# A nanobody against a bacterial DUF7689 domain-containing protein

The target, a DUF7689 domain-containing protein: MREIIEQLFPRLRESGFEITSPPDPTYNCVAWAAGDITRWWWPAESPFSYWPAEVRRDESVASFLEAFATIGYEITDSGDVETTFEKVAVFASSDGIPTHVARQLIDGTWTSKLGRLEDIGHTVVNGVSGSEYGNAVLFLKRRILTTA

The starting nanobody, numbered sequentially rather than by an antibody scheme: QVQLVESGGGVVQTGDSLMLSCTVSGHTSSRNRIGWFRQTPRKQREFVAAIRWDNDSVIYGNSVKGRFTVSRDNAKNMVYLRMNSLKPEDTAVYFCAVSRNRFELAVEPEDYAYWGQGTQVTVSS

Predicted complex (target, then binder):
Amino acid sequence: MREIIEQLFPRLRESGFEITSPPDPTYNCVAWAAGDITRWWWPAESPFSYWPAEVRRDESVASFLEAFATIGYEITDSGDVETTFEKVAVFASSDGIPTHVARQLIDGTWTSKLGRLEDIGHTVVNGVSGSEYGNAVLFLKRRILTTA
Amino acid sequence: QVQLVESGGGVVQTGDSLMLSCTVSGHTSSRNRIGWFRQTPRKQREFVAAIRWDNDSVIYGNSVKGRFTVSRDNAKNMVYLRMNSLKPEDTAVYFCAVSRNRFELAVEPEDYAYWGQGTQVTVSS
């Protein structure tokens, strides 16, 4: 599996990554970034794919922004670590169509669910950039809810 | 609708080369992946190789990497699988398939919506 992932995401070979789960078709990248491992999140899917009911189901960066706003995310300028915030990055191809969402970990590294494949941890957000996902085009953040 | 037709299968000797063709008809998304799978009796379909329809992003299964090459000709609606250094273990029915738009990382049979009927490749020792 590692060799397949490196073929899909050549930058991971140099920048570094770690496989952190088995393959799982139950949830996708958007669900994983939202903290939901129980279902697929996608706006243009059949009724079996989740999207927030108040958000229009279209494959646009604006729809992704609105979907994450329903769970408390707002636009931020970068993927840089901000204490007490957690971040996600929305990827899009050169034609502006969203492709992927990655989630920032506390240490500033990133995690991505690779569709039906594994979760990975990757050192830098752009480790998954390239022909499959394009580039990160939008960063969102929300305040981490701390327990006492 | 999307239809796929494989051709180029046959009986060859160990060490030979063979090229399979897949004609893809109907409208698909430019982001679809065209994949080659193979199946022997009593086994699940094994991933062989895949190529993006909109770019030259390619993936190979471990058992064929370095020996097989996938390529495309969008003007002819064709995808090719060139198989070099064939072994008896490569004997199988070979299928081409088109992925769903939303399954960009399409290395499993479940990620493919449309399938051809298959073409037999038999490699004699």

All structures described here were predicted, and every effect on binding was computed from them, not measured.

## R31F, F103D and L105F

The first mutant changed one residue in CDR1 and two in CDR3. In the starting design, R31 hydrogen-bonded to the target's S93 and formed a salt bridge with its D95. F103 rested on the target's W40, while L105 lay against its L8, F9, L114, L117 and E132.

Computed binding went down, and the starting sequence remained the working design. The mutant could not be placed reliably on the target. Losing a charge pair, putting a carboxylate beside a tryptophan and crowding the leucine's site were all plausible costs, but they could not be separated.

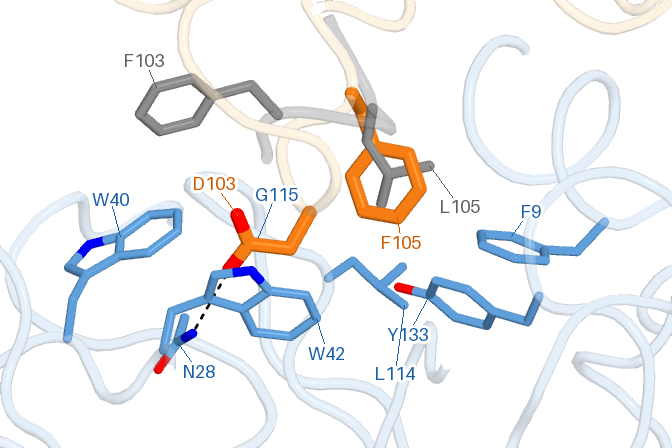
Close-up of L105F and F103D near the target's F9, W40 and L114, with old side chains in gray, new ones in orange and target residues in blue. Here and below, any dashes link polar atoms that lie close in one sampled model; the text counts only contacts that most of the models share.

## R31L, E104D and L105V

This mutant again replaced R31, the partner of the target's S93 and D95, and made the well-packed L105 smaller. It also shortened E104 in CDR3, which had no lasting contact.

The combination was predicted to be harmless, but brought no gain and was not kept. L31 made no regular contact, and D104 only grazed the target's T99, E132 and Y133. V105 held on to the target's L8, F9, L114 and L117 but lost E132, while the binder's D111 packed more closely on the target's R116. Preserving the hydrophobic contacts may have been enough, and the R31 salt bridge looked dispensable in this setting.

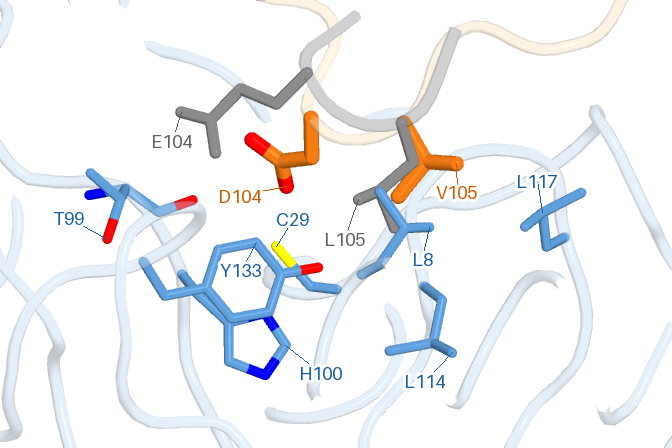
Close-up of L105V and E104D among the target's L8, T99, L114, L117 and Y133.

## R31K, R52E and D111P

Three charged residues changed together. R31 had bridged to the target's D95. R52, in CDR2, had paired with the target's E132 and hydrogen-bonded to the backbone of its S131. D111, in CDR3, had formed a salt bridge with the target's R116.

The calculation disfavored this mutant, which was dropped, and gave it no dependable pose. A glutamate at 52 would face another acid, and a proline at 111 would remove a charge pair while constraining the loop. Either seemed a likelier cause than the conservative R31K, though none was tested alone.

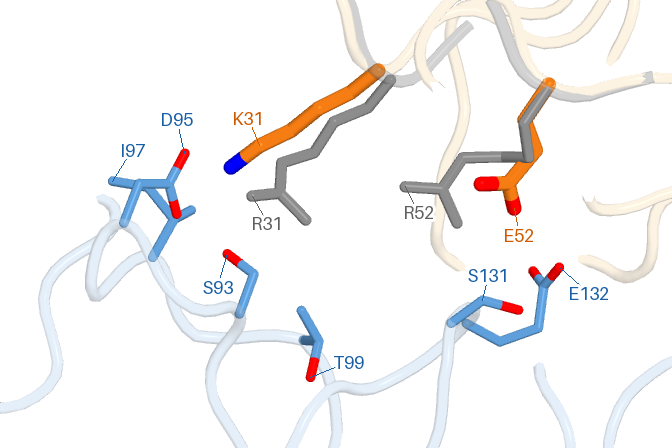
Close-up of R31K and R52E, with the mutant laid onto the earlier design's pose beside the target's S93, D95, S131 and E132.

## E110D

E110, in CDR3, had no persistent partner on the target, and aspartate shortened it by one methylene.

Computed binding stayed about level, so E110 was retained. D110 merely brushed the target's R116. An acid at the rim of the interface apparently could keep its charge and lose some reach with little consequence.

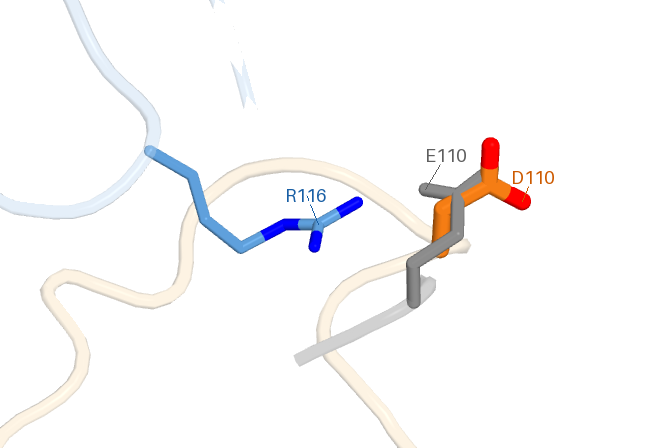
Close-up of E110D beside the target's R116.

## D111K

Here the charge was reversed at D111, the binder's salt-bridge partner for the target's R116.

The change was predicted to be severely harmful and was discarded. No trustworthy pose emerged. Lysine would both break the ion pair and bring a positive charge up to the arginine. D111P had also removed this acid, so both results were consistent with the pairing being important, although repulsion may have added to the cost here.

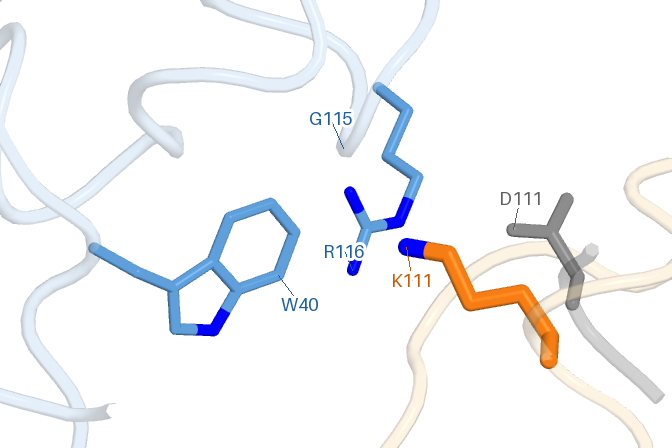
Close-up of D111K near the target's W40, G115 and R116.

## S99N

S99, near the beginning of CDR3, made no regular contact with the target. Asparagine offered a somewhat larger polar group.

The calculation was indifferent, and the working design stayed as it was. N99 did not engage the target either, presumably because it was too far away to use its amide.

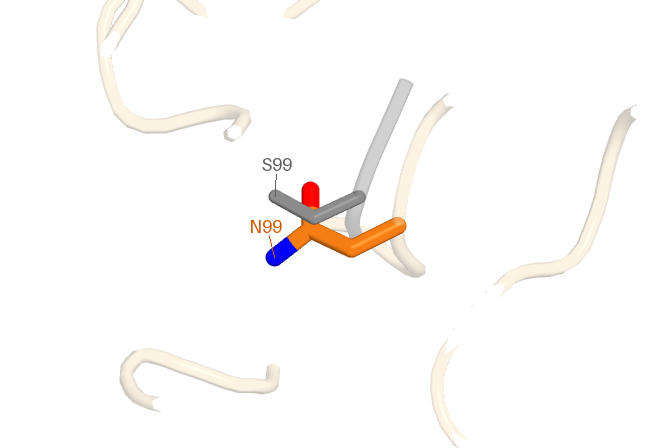
Close-up of S99N, with no target residue near enough to be drawn.

## R33K

R33, in CDR1, formed a salt bridge with the target's E132, an acid it shared with the binder's R52 and S57.

Computed binding went up, and this mutant became the working design. K33 kept the salt bridge, while R52 and S57 let go of E132 and the binder's I59 lost contact with the target's I4. In CDR3, E108 now packed on the target's L117 and E110 on its R116. The slimmer lysine may have let the binder settle differently, though this mixture of gains and losses did not clearly explain the improvement.

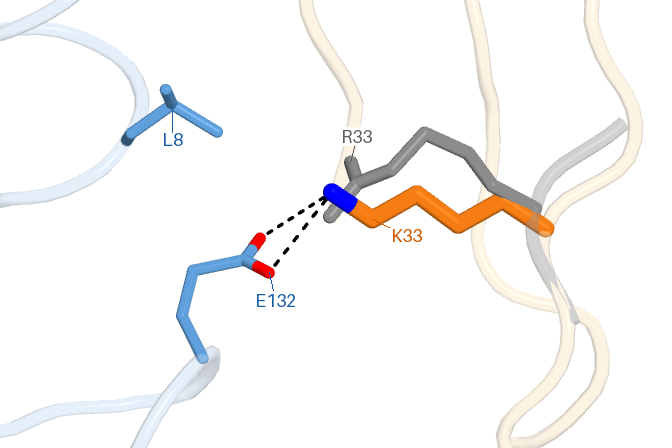
Close-up of R33K with the target's L8 and E132.

## F103L

In the new working design, F103 lay against the target's I97 and T99. Leucine kept the position hydrophobic but removed the ring.

The swap was predicted to be harmless, with no advantage, and was not carried forward. L103 packed on the target's W42 instead. With several nonpolar surfaces within reach, this position seemed able to exchange one partner for another.

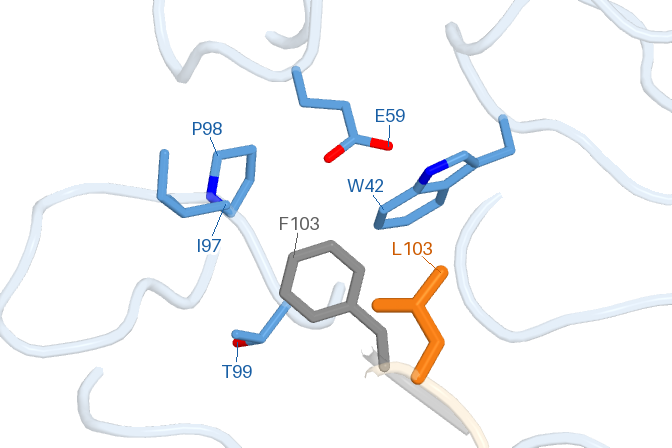
Close-up of F103L near the target's W42, I97 and T99.

## R31I

By this point R31 retained only its hydrogen bond to the target's S93. Isoleucine removed that polar group.

The calculation favored the change, and it joined R33K in the working design. I31 itself had no stable contact. The binder's R52 regained its salt bridge with the target's E132 but lost its bond to the S131 backbone. R102, in CDR3, left the target's E59 and hydrogen-bonded to the backbone of S131 and E132. The benefit was therefore probably indirect, arising from the rearrangement of other side chains.

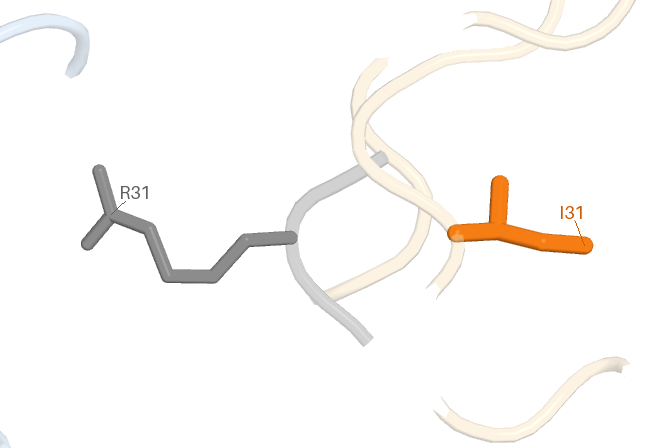
Close-up of R31I, with the old binder laid onto the new pose and no target residue near enough to be drawn.

## E108L

E108, in CDR3, packed against the target's L117, which put an acidic residue on a hydrophobic one.

Leucine was predicted to be helpful and was carried forward. L108 packed on both L117 and R116 of the target. The binder's E104 gained a salt bridge to R116 as E110 withdrew from it, and the framework residue N62 met the target's E3. Leucine likely suited L117 and the aliphatic stem of R116 better than glutamate had, while other acids satisfied the arginine's charge.

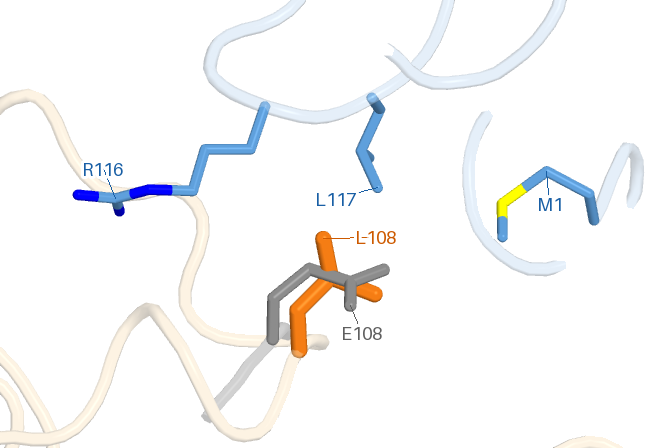
Close-up of E108L with the target's M1, R116 and L117.

## F103V

F103 now rested on the target's W40 and W42. Valine offered a much smaller hydrophobic side chain.

Computed binding hardly moved, and phenylalanine stayed. V103 still touched both tryptophans. Together with F103L, this suggested that the position needed no aromatic ring and accepted nonpolar groups of various sizes.

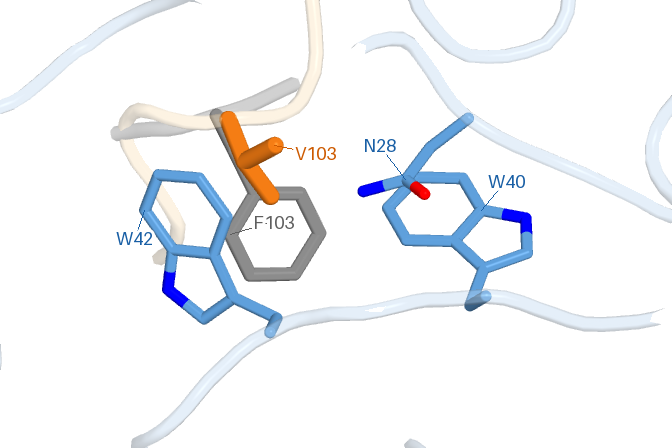
Close-up of F103V near the target's N28, W40 and W42.

## V58K

V58, in CDR2, made only glancing contact with the target's Q7. Lysine added length and a positive charge.

This was predicted to be neutral and was set aside. K58 was just as marginal to Q7, while the binder's K65 came near the like-charged R13 of the target. The side chain at 58 probably contributed little to the interface.

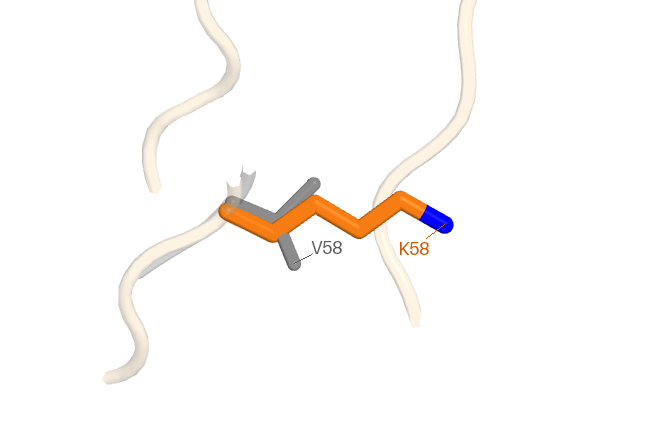
Close-up of V58K, with no target residue near enough to be drawn.

## I31R, S57V and N101R

This mutant restored arginine at 31 and changed a residue in each of the other two CDRs. Neither I31 nor N101 had a lasting contact, while S57 hydrogen-bonded to the target's S131.

Computed binding rose, and all three changes entered the working design. R31 again formed a salt bridge with the target's D95, R101 packed against and paired with its E45, and V57 only skimmed S131. The binder's R52 recovered its bond to the S131 backbone, and R102 returned to the target's E59. Against this, F103 left the target's W40 and W42, and the binder's R100 approached the like-charged R116.

The added charge pairs plausibly outweighed these costs, but no single change could be credited. Since removing R31 had earlier been favored, its value probably depended on its surroundings.

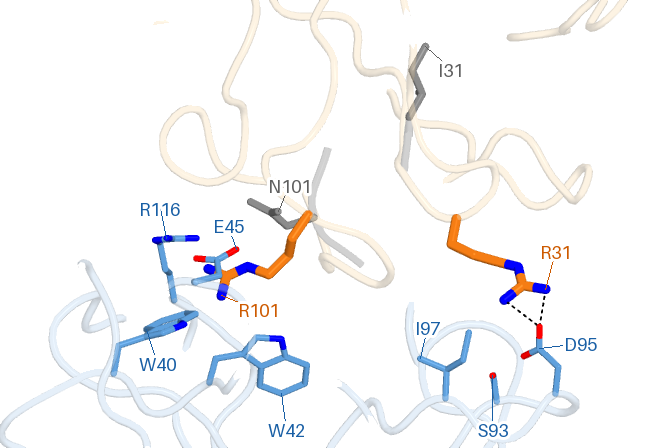
Close-up of N101R and I31R near the target's W42, E45, D95 and R116.

## L105I

L105 was nestled against the target's L8, F9, L114, E132 and Y133. Isoleucine has the same volume but branches closer to the backbone.

The change was predicted to be harmful, and leucine was kept. I105 retained the target's L8 and L114 but lost F9, E132 and Y133, which suggested a poorer fit. Branching alone was not a sufficient explanation, since the similarly branched valine had been tolerated, albeit in another background and with other changes. Notably, valine had kept contact with F9.

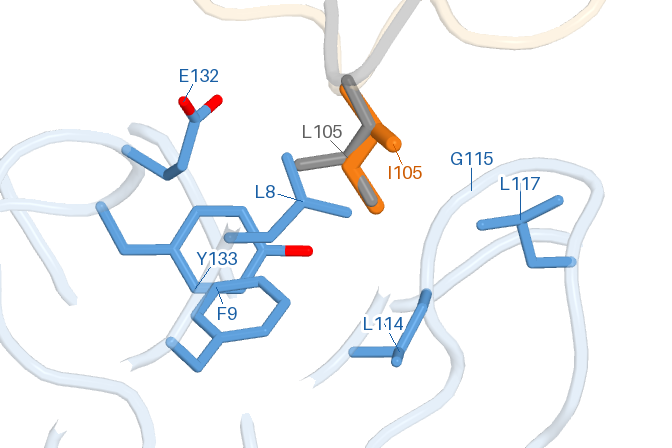
Close-up of L105I among the target's L8, F9, L114, E132 and Y133.

## V57P

V57, in CDR2, was only lightly in touch with the target's S131. Proline would restrict the backbone there.

The calculation showed no real preference, and valine remained. P57 made the same faint contact, so the loop apparently accommodated the ring without gaining from it.

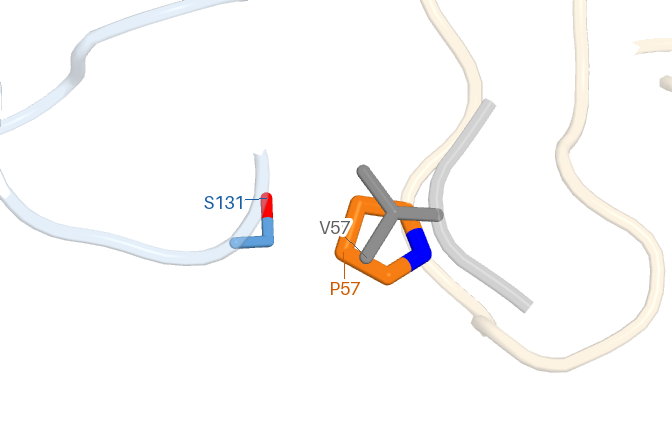
Close-up of V57P beside the target's S131.

## The resulting design and what the target wants

The best design overall: QVQLVESGGGVVQTGDSLMLSCTVSGHTSSRNKIGWFRQTPRKQREFVAAIRWDNDVVIYGNSVKGRFTVSRDNAKNMVYLRMNSLKPEDTAVYFCAVSRRRFELAVLPEDYAYWGQGTQVTVSS

It differed from the start by R33K, S57V, N101R and E108L, with position 31 back at arginine. Its computed binding was far better than that of the starting nanobody, and its interface was modelled with confidence.

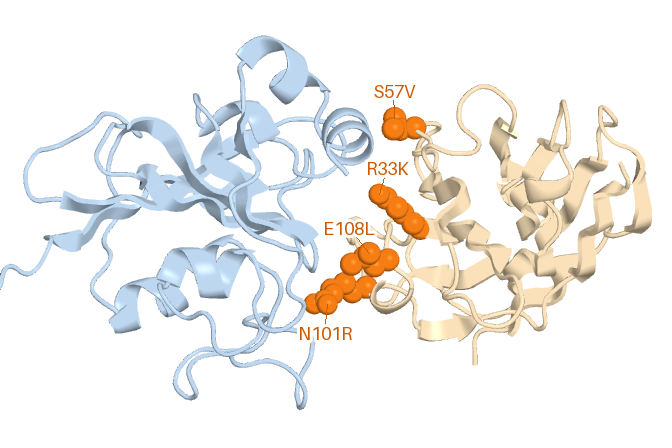
The whole final complex, with the target in pale blue, the binder in pale orange and the side chains that differ from the start as orange spheres.

The predictions favored hydrophobic CDR3 residues against the target's nonpolar patch. Leucine at 105 fitted against the target's L8, F9, L114 and Y133, V107 covered its I4 and L117, and leucine at 108 covered L117 and R116. Position 103 accepted phenylalanine, leucine or valine. Nearby, the binder's I59 packed on the target's Q7 and L8, and the Y60 backbone hydrogen-bonded to Q7.

Around this core, the predictions favored complementary charges. The target's R116 was met by acids at 111 and 104. The target's acids were met by basic residues: E132 by K33, E45 by R101, E59 by R102, E3 by K65 and D95 by the more dispensable R31. The binder's R52 held the backbone of the target's S131. Positions 57, 58, 99 and 110 tolerated the changes tried there.

The calculation argued most strongly against a positive charge at 111, and it also disfavored isoleucine at 105. Acids at 52 or 103, phenylalanine at 105 and proline at 111 remained suspect, though each appeared only within a disfavored combination.